Changing a nanobody at its interface

The target is an NTF2 fold immunity protein domain-containing protein from Duganella sp. Root198D2.

Target sequence: MATTETMLGNAKAVATEFFHEMTEWEKWCAEFDVNRSSEETHELRLTRLEAIFNNYLTAKALKHKQSRYEFLDFEMPPEFSHGISSVEPAEGGKVWVYKPTGMMNGRARFLMESEDGTWKVAFREDDVANTGKWRKALDL

Starting nanobody, numbered sequentially rather than by an antibody scheme: QVQLVESGGGLVQAEGSLRLSCLVSGDISSIYKMGWYRQAPGKQREFVARIRIDGLLEYADSVRGRFTISKDNSKKTLYLQMGSLQPEDTAVYYCRLVRGYTYWGQGTQVTVSS

A model of the two together, with the target as the first chain:
Amino acid sequence: MATTETMLGNAKAVATEFFHEMTEWEKWCAEFDVNRSSEETHELRLTRLEAIFNNYLTAKALKHKQSRYEFLDFEMPPEFSHGISSVEPAEGGKVWVYKPTGMMNGRARFLMESEDGTWKVAFREDDVANTGKWRKALDL
Amino acid sequence: QVQLVESGGGLVQAEGSLRLSCLVSGDISSIYKMGWYRQAPGKQREFVARIRIDGLLEYADSVRGRFTISKDNSKKTLYLQMGSLQPEDTAVYYCRLVRGYTYWGQGTQVTVSS
């Protein structure tokens, strides 16, 4: 039986890997975005993002990423480069992973779920101005 | 297909103010994200402020409380009101718009002297 500490640690490790992959994707996007045509960078950005999502998102989250494809975006400096600020248990044996957003004193949180023994990212919420009010994110 | 033209940059003394404008060649009432970025010499381009499609305004922590973003849909113009300017705000400021693709303006120089 896994302890709560072990569960949180395992989920945190996967989230850390996901954040690293997203950070590198954002850096790559920024390098190409300012120097290349929007059409060229769009398809390359999309293809690389899909590879990351296929590795890290739950099956359900993959089905519901339509808006992410329509609103493909990244941040400069990379938004995912802000490290994990905390983790905590969520209901149903799930885990919340928190990070700063670097804007508005805001926070993001990611729901982590175990899928066949592998931790995955289910969705993201934002507390844009650190008011305690969480909103479902338009993009992951 | 979308063109962005920034204006309003210039030389200003520390603690001064400037207002930047970004004229967009098309409708801006339903854009996913529109905002301002800046690039200082020798640095990578960085986020400053944005308006999201749901109306939410977001600011980098370094400019929060000093800069105000706004838009005027009828004039197809995005604004950045910059106050309490410091030498560290010296940069080329770029307008950015996300509507399926990402679009950039050519930039406007802001120089803050001590």
């Amino acid at each position: 039986m896994a302890t709560t500490e072990t569960m949180l640690g395992n989920a945190k490790a996967v989230a850390t890997e996901f954040f690293h992959e997203m950070t590198e994707w954002e850096k790559w996007c920024a390098e190409f975005d300012v120097n290349r045509s929007s059409e060229e960078t769009h398809e390359l950005r999309l293809t690389r993002l899909e590879a990351i999502f296929n590795n890290y998102l739950t099956a359900k989250a993959l089905k519901h990423k339509q808006s992410r494809y329509e609103f493909l975006d990244f941040e400069m400096p990379p938004e995912f480069s802000h490290g994990i600020s905390s983790v905590e248990p969520a209901e149903g044996g799930k885990v919340w992973v928190y990070k700063p957003t670097g804007m508005m004193n805001g926070r993001a949180r990611f729901l982590m779920e175990s899928e066949d023994g592998t931790w995955k990212v289910a969705f993201r919420e934002d507390d844009v101005a650190n008011t305690g009010k969480w909103r479902k994110a338009l993009d992951l | 297909q979308v063109q962005l033209v920034e204006s309003g940059g210039g030389l200003v003394q520390a603690e001064g103010s400037l207002r930047l404008s970004c004229l967009v060649s098309g409708d801006i009432s339903s854009i996913y994200k529109m905002g301002w970025y800046r690039q200082a010499p020798g640095k990578q381009r960085e986020f400053v402020a944005r308006i999201r499609i749901d109306g939410l305004l977001e600011y980098a922590d370094s400019v929060r409380g000093r800069f105000t973003i706004s838009k005027d849909n009828s004039k197809k113009t995005l604004y950045l009101q910059m106050g309490s300017l410091q030498p560290e705000d010296t940069a080329v400021y770029y307008c950015r718009l996300v509507r399926g693709y990402t679009y950039w303006g050519q930039g406007t120089q802001v120089t803050v002297s001590s």

All structures and binding changes here are computed predictions, not observations.

1. Problem: What does Val98Lys/Thr102Tyr do in the nanobody's CDR3 loop? Solution: The mutant is predicted to bind far more weakly, and the starting sequence remains the working design. Val98 rests against target Asp73, while Thr102 touches target Asp33 and hydrogen-bonds to target Ser38 and Arg45. The larger replacements may crowd this surface, but the mutant has no reliable placement to show it.

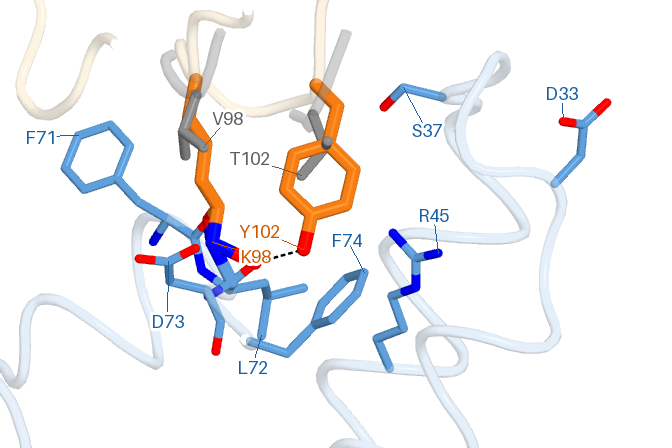
Val98Lys/Thr102Tyr near target Asp33, Arg45 and Asp73, with old side chains gray, new ones orange and target residues blue. These views use one predicted model apiece and draw its polar contacts as dashes; the discussion ignores those that don't recur across predictions.

2. Problem: How does Arg50Met/Tyr101Trp, spanning CDR2 and CDR3, fare? Solution: It is far inferior by the score and is dropped. Methionine cannot replace the salt bridge from Arg50 to target Glu75, and tryptophan may be bulky where Tyr101 lies against target Ser38, Glu39 and His42. Either could explain why no dependable complex emerges.

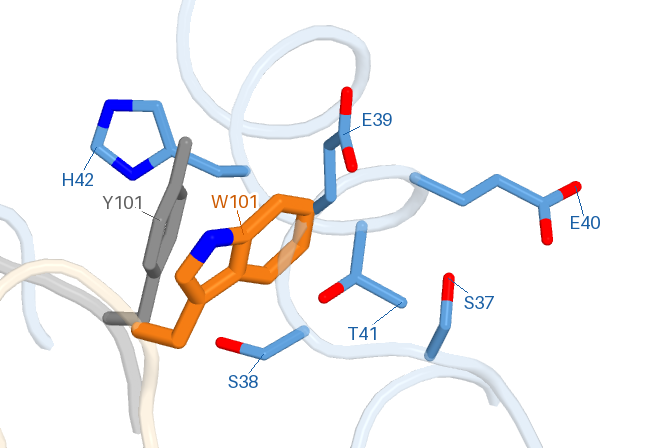
Tyr101Trp, overlaid on the earlier pose, beside target Ser38, Glu39 and His42.

3. Problem: What follows from Leu57Ile/Val98Leu in CDR2 and CDR3? Solution: The modelled interaction gets stronger, and this becomes the working design. Residue 57 still only grazes target Met104, and Leu98, a carbon longer than valine, still meets target Asp73. Hydrogen bonds from binder Tyr32 to target Asp139 and from binder Gly100 to target His42 disappear, so the contacts do not explain the gain.

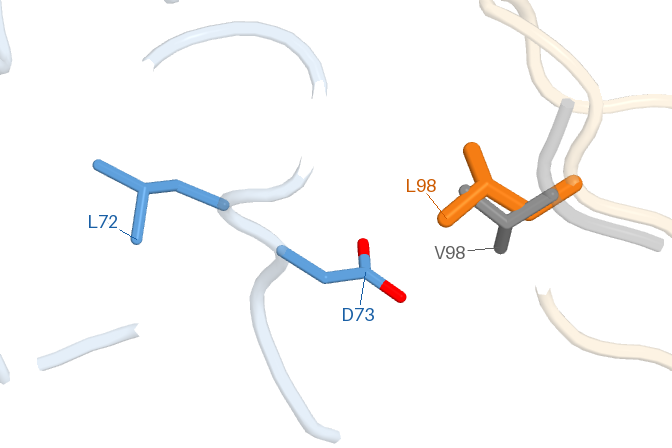
Val98Leu beside target Leu72 and Asp73.

4. Problem: What happens with Arg50Tyr/Arg96Ser in the same two loops? Solution: The pair is predicted to impair binding severely and is discarded. Arg50 pairs with target Glu75, and Arg96 with target Asp73. Neutral replacements give up both salt bridges, plausibly explaining why the model cannot settle on a pose.

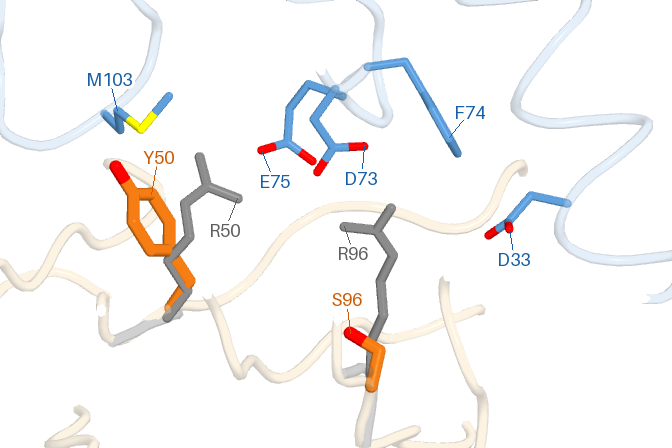
Arg50Tyr/Arg96Ser, overlaid on the earlier pose, near target Asp73 and Glu75.

5. Problem: And Lys33Pro/Ile57Val, in CDR1 and CDR2? Solution: Predicted binding is much weaker, so the working design stands. Ile57 hardly reaches target Met104, whereas Lys33 forms a salt bridge with target Asp73. Proline removes that charge and constrains the backbone, making it the likelier culprit, though the mutant's pose is uncertain.

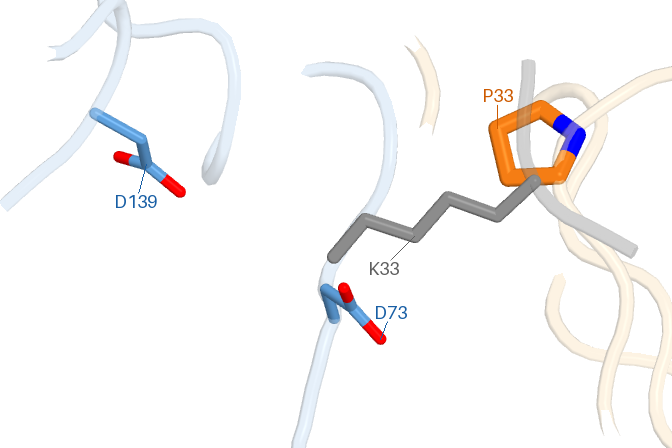
Lys33Pro near target Asp73 and Asp139.

6. Problem: What is the effect of Glu58Gln/Thr102Ile in CDR2 and CDR3? Solution: This mutant is superior by the score and becomes the working design. Gln58 keeps contact with target Met103 but leaves Met104. Ile102 retains the backbone hydrogen bond to target Ser38 and trades contact with target Asp33 for packing against Ser38 and Phe74. Elsewhere, binder Arg52 reaches target Leu138, while binder Asp54 loses its salt bridge to target Arg135. Nonpolar packing and one less negative charge near an acidic target may both help.

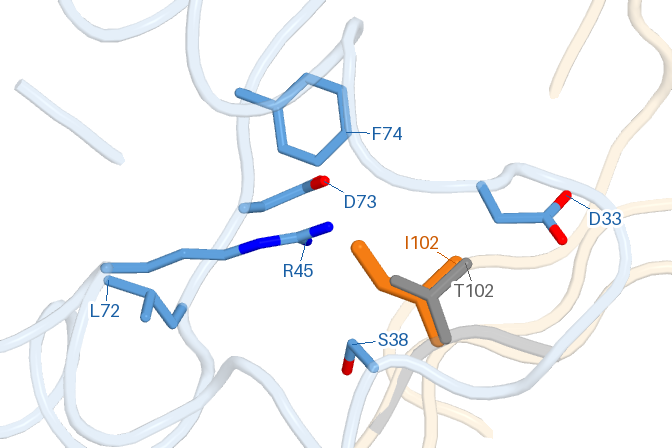
Thr102Ile among target Asp33, Ser38, Arg45 and Phe74.

7. Problem: How does CDR3 respond to Gly100Ser/Tyr103Gly? Solution: The modelled interaction gets far weaker, and neither change is kept. Gly100 only brushes target His42, Glu70 and Phe71, and Tyr103 only brushes target Glu39. Such light contacts do not account for the loss of a reliable pose; moving a flexible glycine may disturb the loop's shape.

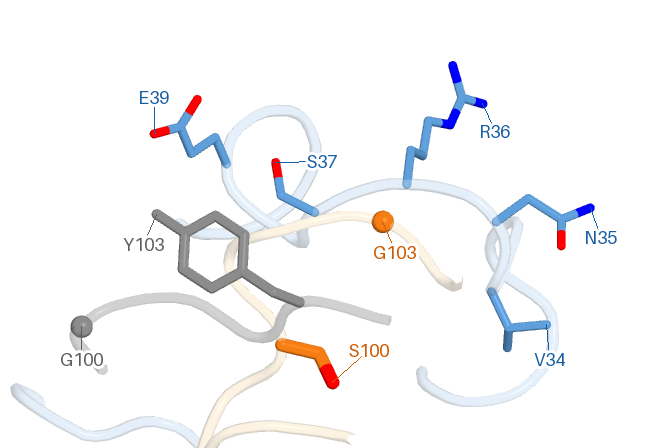
Gly100Ser/Tyr103Gly, overlaid on the earlier pose, near target Val34, Ser37 and Glu39.

8. Problem: What about Arg96Gly/Tyr101Asn in that loop? Solution: It is predicted to bind much more weakly and is set aside. Glycine cannot bridge to target Asp73, and asparagine lacks the broad ring that covers target Ser38, Glu39 and His42. With no trustworthy complex, the two losses cannot be weighed separately.

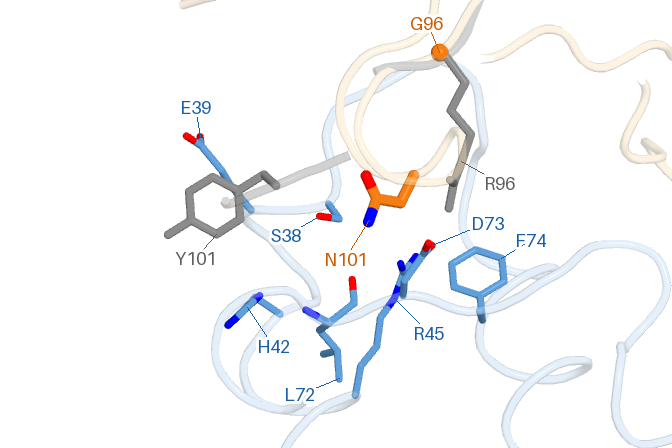
Arg96Gly/Tyr101Asn, overlaid on the earlier pose, near target Ser38, Glu39, His42 and Asp73.

9. Problem: What does Leu56Glu/Tyr59Lys do in CDR2? Solution: It is inferior by the score, so the working design is unchanged. Glu56 exchanges packing on target Val128 for a salt bridge to target Arg135. Lys59 preserves the packing and backbone hydrogen bond with target Met104. Binder Tyr32 and Arg52 both leave target Leu138, suggesting that the new bridge does not repay the lost nonpolar contact.

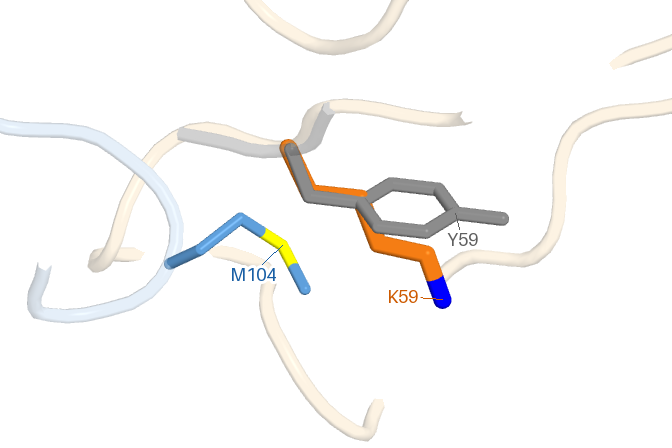
Tyr59Lys beside target Met104.

10. Problem: How does Lys33Glu/Arg96His fare in CDR1 and CDR3? Solution: It is predicted to impair binding greatly and is dropped. Lys33 here bridges to target Asp73 and Asp139, and Arg96 also bridges to Asp73. Glutamate should repel these acids, while histidine is shorter than arginine and mostly neutral. No convincing pose remains.

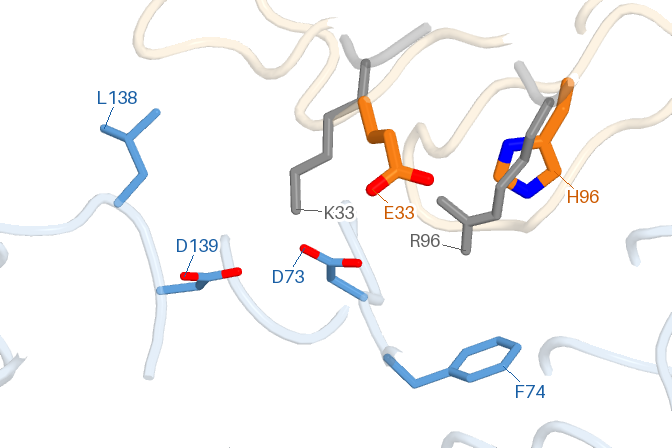
Lys33Glu/Arg96His near target Asp73 and Asp139.

11. Problem: What comes of Tyr59Phe/Ile102Glu in CDR2 and CDR3? Solution: The modelled interaction weakens sharply, and the working design stays. Phe59 loses both the packing and the backbone hydrogen bond with target Met104. Glu102 keeps its backbone bond to target Ser38 and its contact with Phe74, and adds a salt bridge to target Arg45. The CDR2 detachment, or the cost of stripping water from glutamate, may outweigh that bridge.

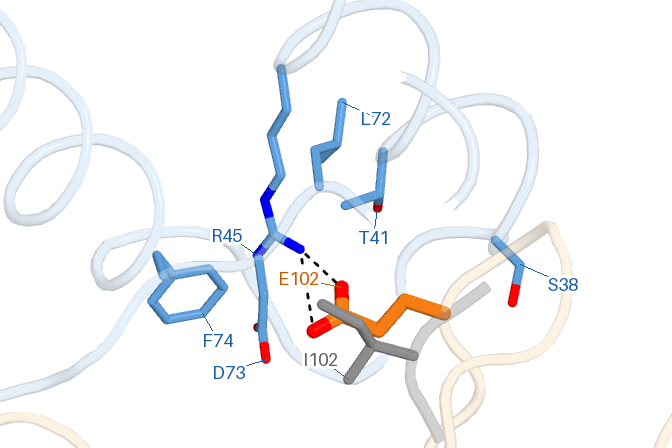
Ile102Glu among target Ser38, Arg45 and Phe74.

12. Problem: And Tyr32Asn/Arg96Ile, in CDR1 and CDR3? Solution: The mutant is far inferior by the score and is not kept. In the working design, Tyr32 lies against target Phe71 and Leu138 and again hydrogen-bonds to Asp139. Asparagine probably cannot span these partners, and isoleucine forfeits the bridge to target Asp73. The model finds no secure placement.

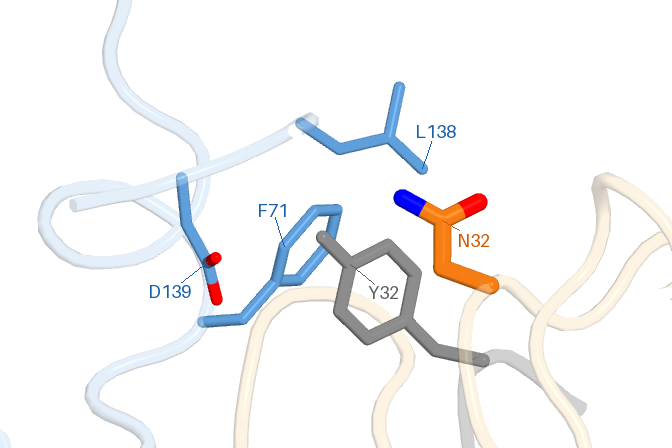
Tyr32Asn near target Phe71, Leu138 and Asp139.

13. Problem: What does Ser30Asn/Leu56Ile do in CDR1 and CDR2? Solution: It is predicted to bind more tightly and becomes the working design. Residue 30 has no lasting target contact before or after. Ile56 keeps leucine's contact with target Val128 and adds Arg135, while binder Tyr32 and Lys33 gain packing on target Asp139 and Asp73, respectively. Isoleucine's branching may fit better, though an indirect effect of Asn30 remains possible.

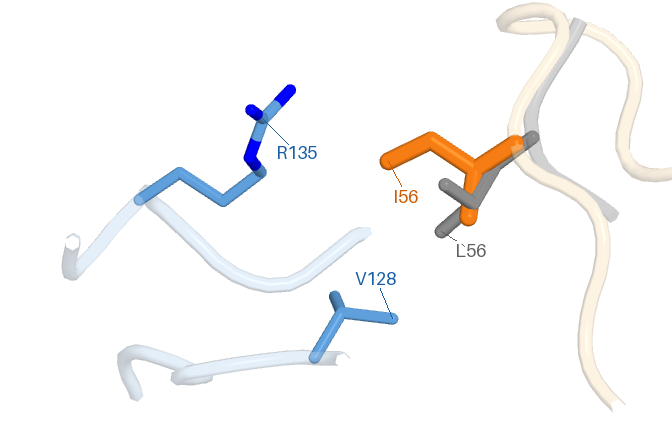
Leu56Ile beside target Val128 and Arg135.

14. Problem: What results from Gln58Ile/Tyr101Pro in CDR2 and CDR3? Solution: Predicted binding is far weaker, and the pair is discarded. Ile58 adds target Met104 to its contact with Met103, and Pro101 still touches target Ser38, Glu39 and His42. Binder Arg50 even gains a salt bridge to target Asp73, and binder Gly100 a backbone hydrogen bond to His42. However, binder Tyr32 loses target Leu138 and Asp139, and that distant loss may outweigh the gains.

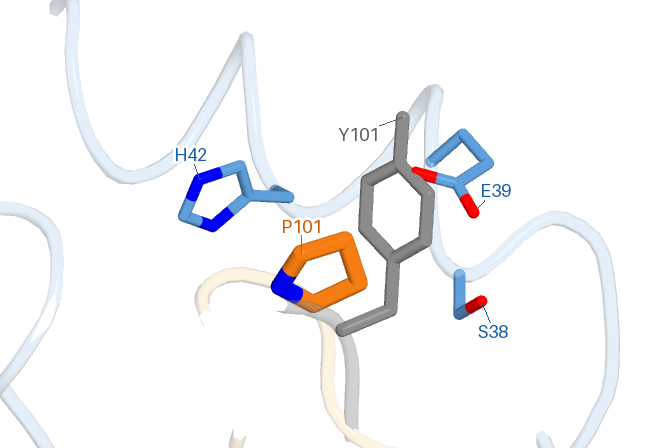
Tyr101Pro beside target Ser38, Glu39 and His42.

15. Problem: How does CDR1 respond to Tyr32Phe/Lys33Ile? Solution: The mutant is much inferior by the score, so the working design holds. Phenylalanine keeps the ring but lacks the hydroxyl for bonding to target Asp139, and isoleucine cannot form salt bridges to target Asp73 and Asp139. Losing these polar links probably explains the absence of a reliable pose.

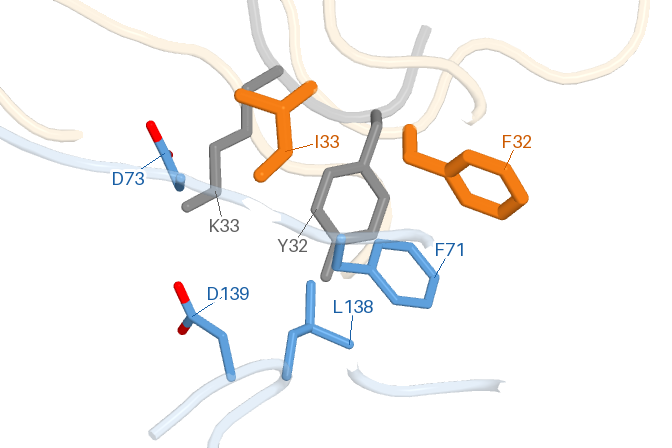
Tyr32Phe/Lys33Ile near target Phe71, Asp73, Leu138 and Asp139.

16. Problem: What is the effect of Leu98Ser/Gly100Leu in CDR3? Solution: The modelled interaction gets weaker, and neither change is kept. Leu98 by now packs against target Phe71 and Asp73, whereas serine offers only a hydrogen bond to Asp73. Leu100 gains packing on target His42, but binder Tyr32 loses some contact with target Asp139. Uncovering Phe71 or losing glycine's flexibility may be the cost.

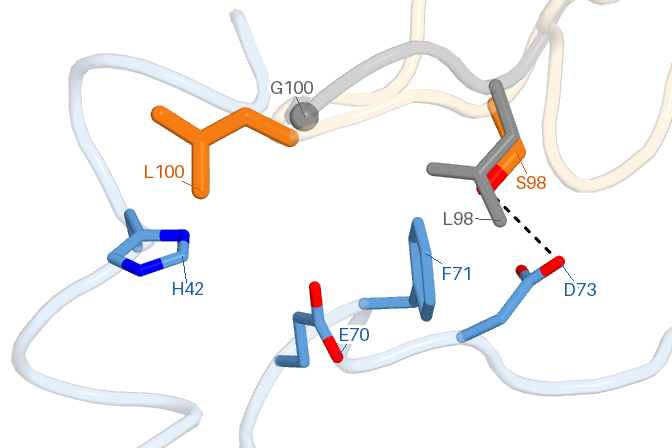
Leu98Ser/Gly100Leu near target His42, Glu70, Phe71 and Asp73.

The best design overall is mutant 13, carrying Ser30Asn/Leu56Ile/Leu57Ile/Glu58Gln/Val98Leu/Thr102Ile. It is predicted to bind far more tightly than the start, with a confidently modelled interface.

Final sequence: QVQLVESGGGLVQAEGSLRLSCLVSGDISNIYKMGWYRQAPGKQREFVARIRIDGIIQYADSVRGRFTISKDNSKKTLYLQMGSLQPEDTAVYYCRLLRGYIYWGQGTQVTVSS

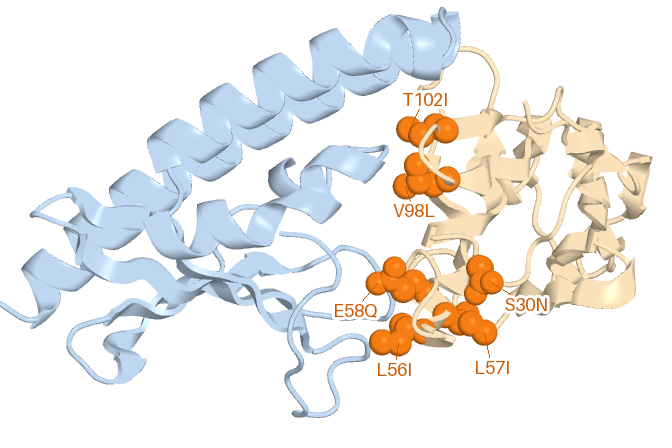
The whole final complex, with the target pale blue, the binder pale orange and side chains that differ from the start as orange spheres.

What does this target want? The predictions favor positive side chains at binder positions 33, 50 and 96, facing target Asp73, Glu75 and Asp139. They favor tyrosine at 32 against target Phe71, Leu138 and Asp139, at 59 against target Met104, and at 101 against target Ser38, Glu39 and His42. Branched nonpolar residues suit 56, 98 and 102, beside target Val128, Phe71 and Phe74, respectively, with neutral glutamine at 58 and glycine at 100. The framework contributes too: binder Tyr37, Phe47 and Trp104 gather around target Met76, while binder Asp61 and Arg64 hold the backbone of target Met104.

Because changes come in pairs, these preferences remain inferences. The predictions argue against removing the positive charges, replacing those tyrosines, or putting glutamate at 56 or 102, even when it gains a salt bridge.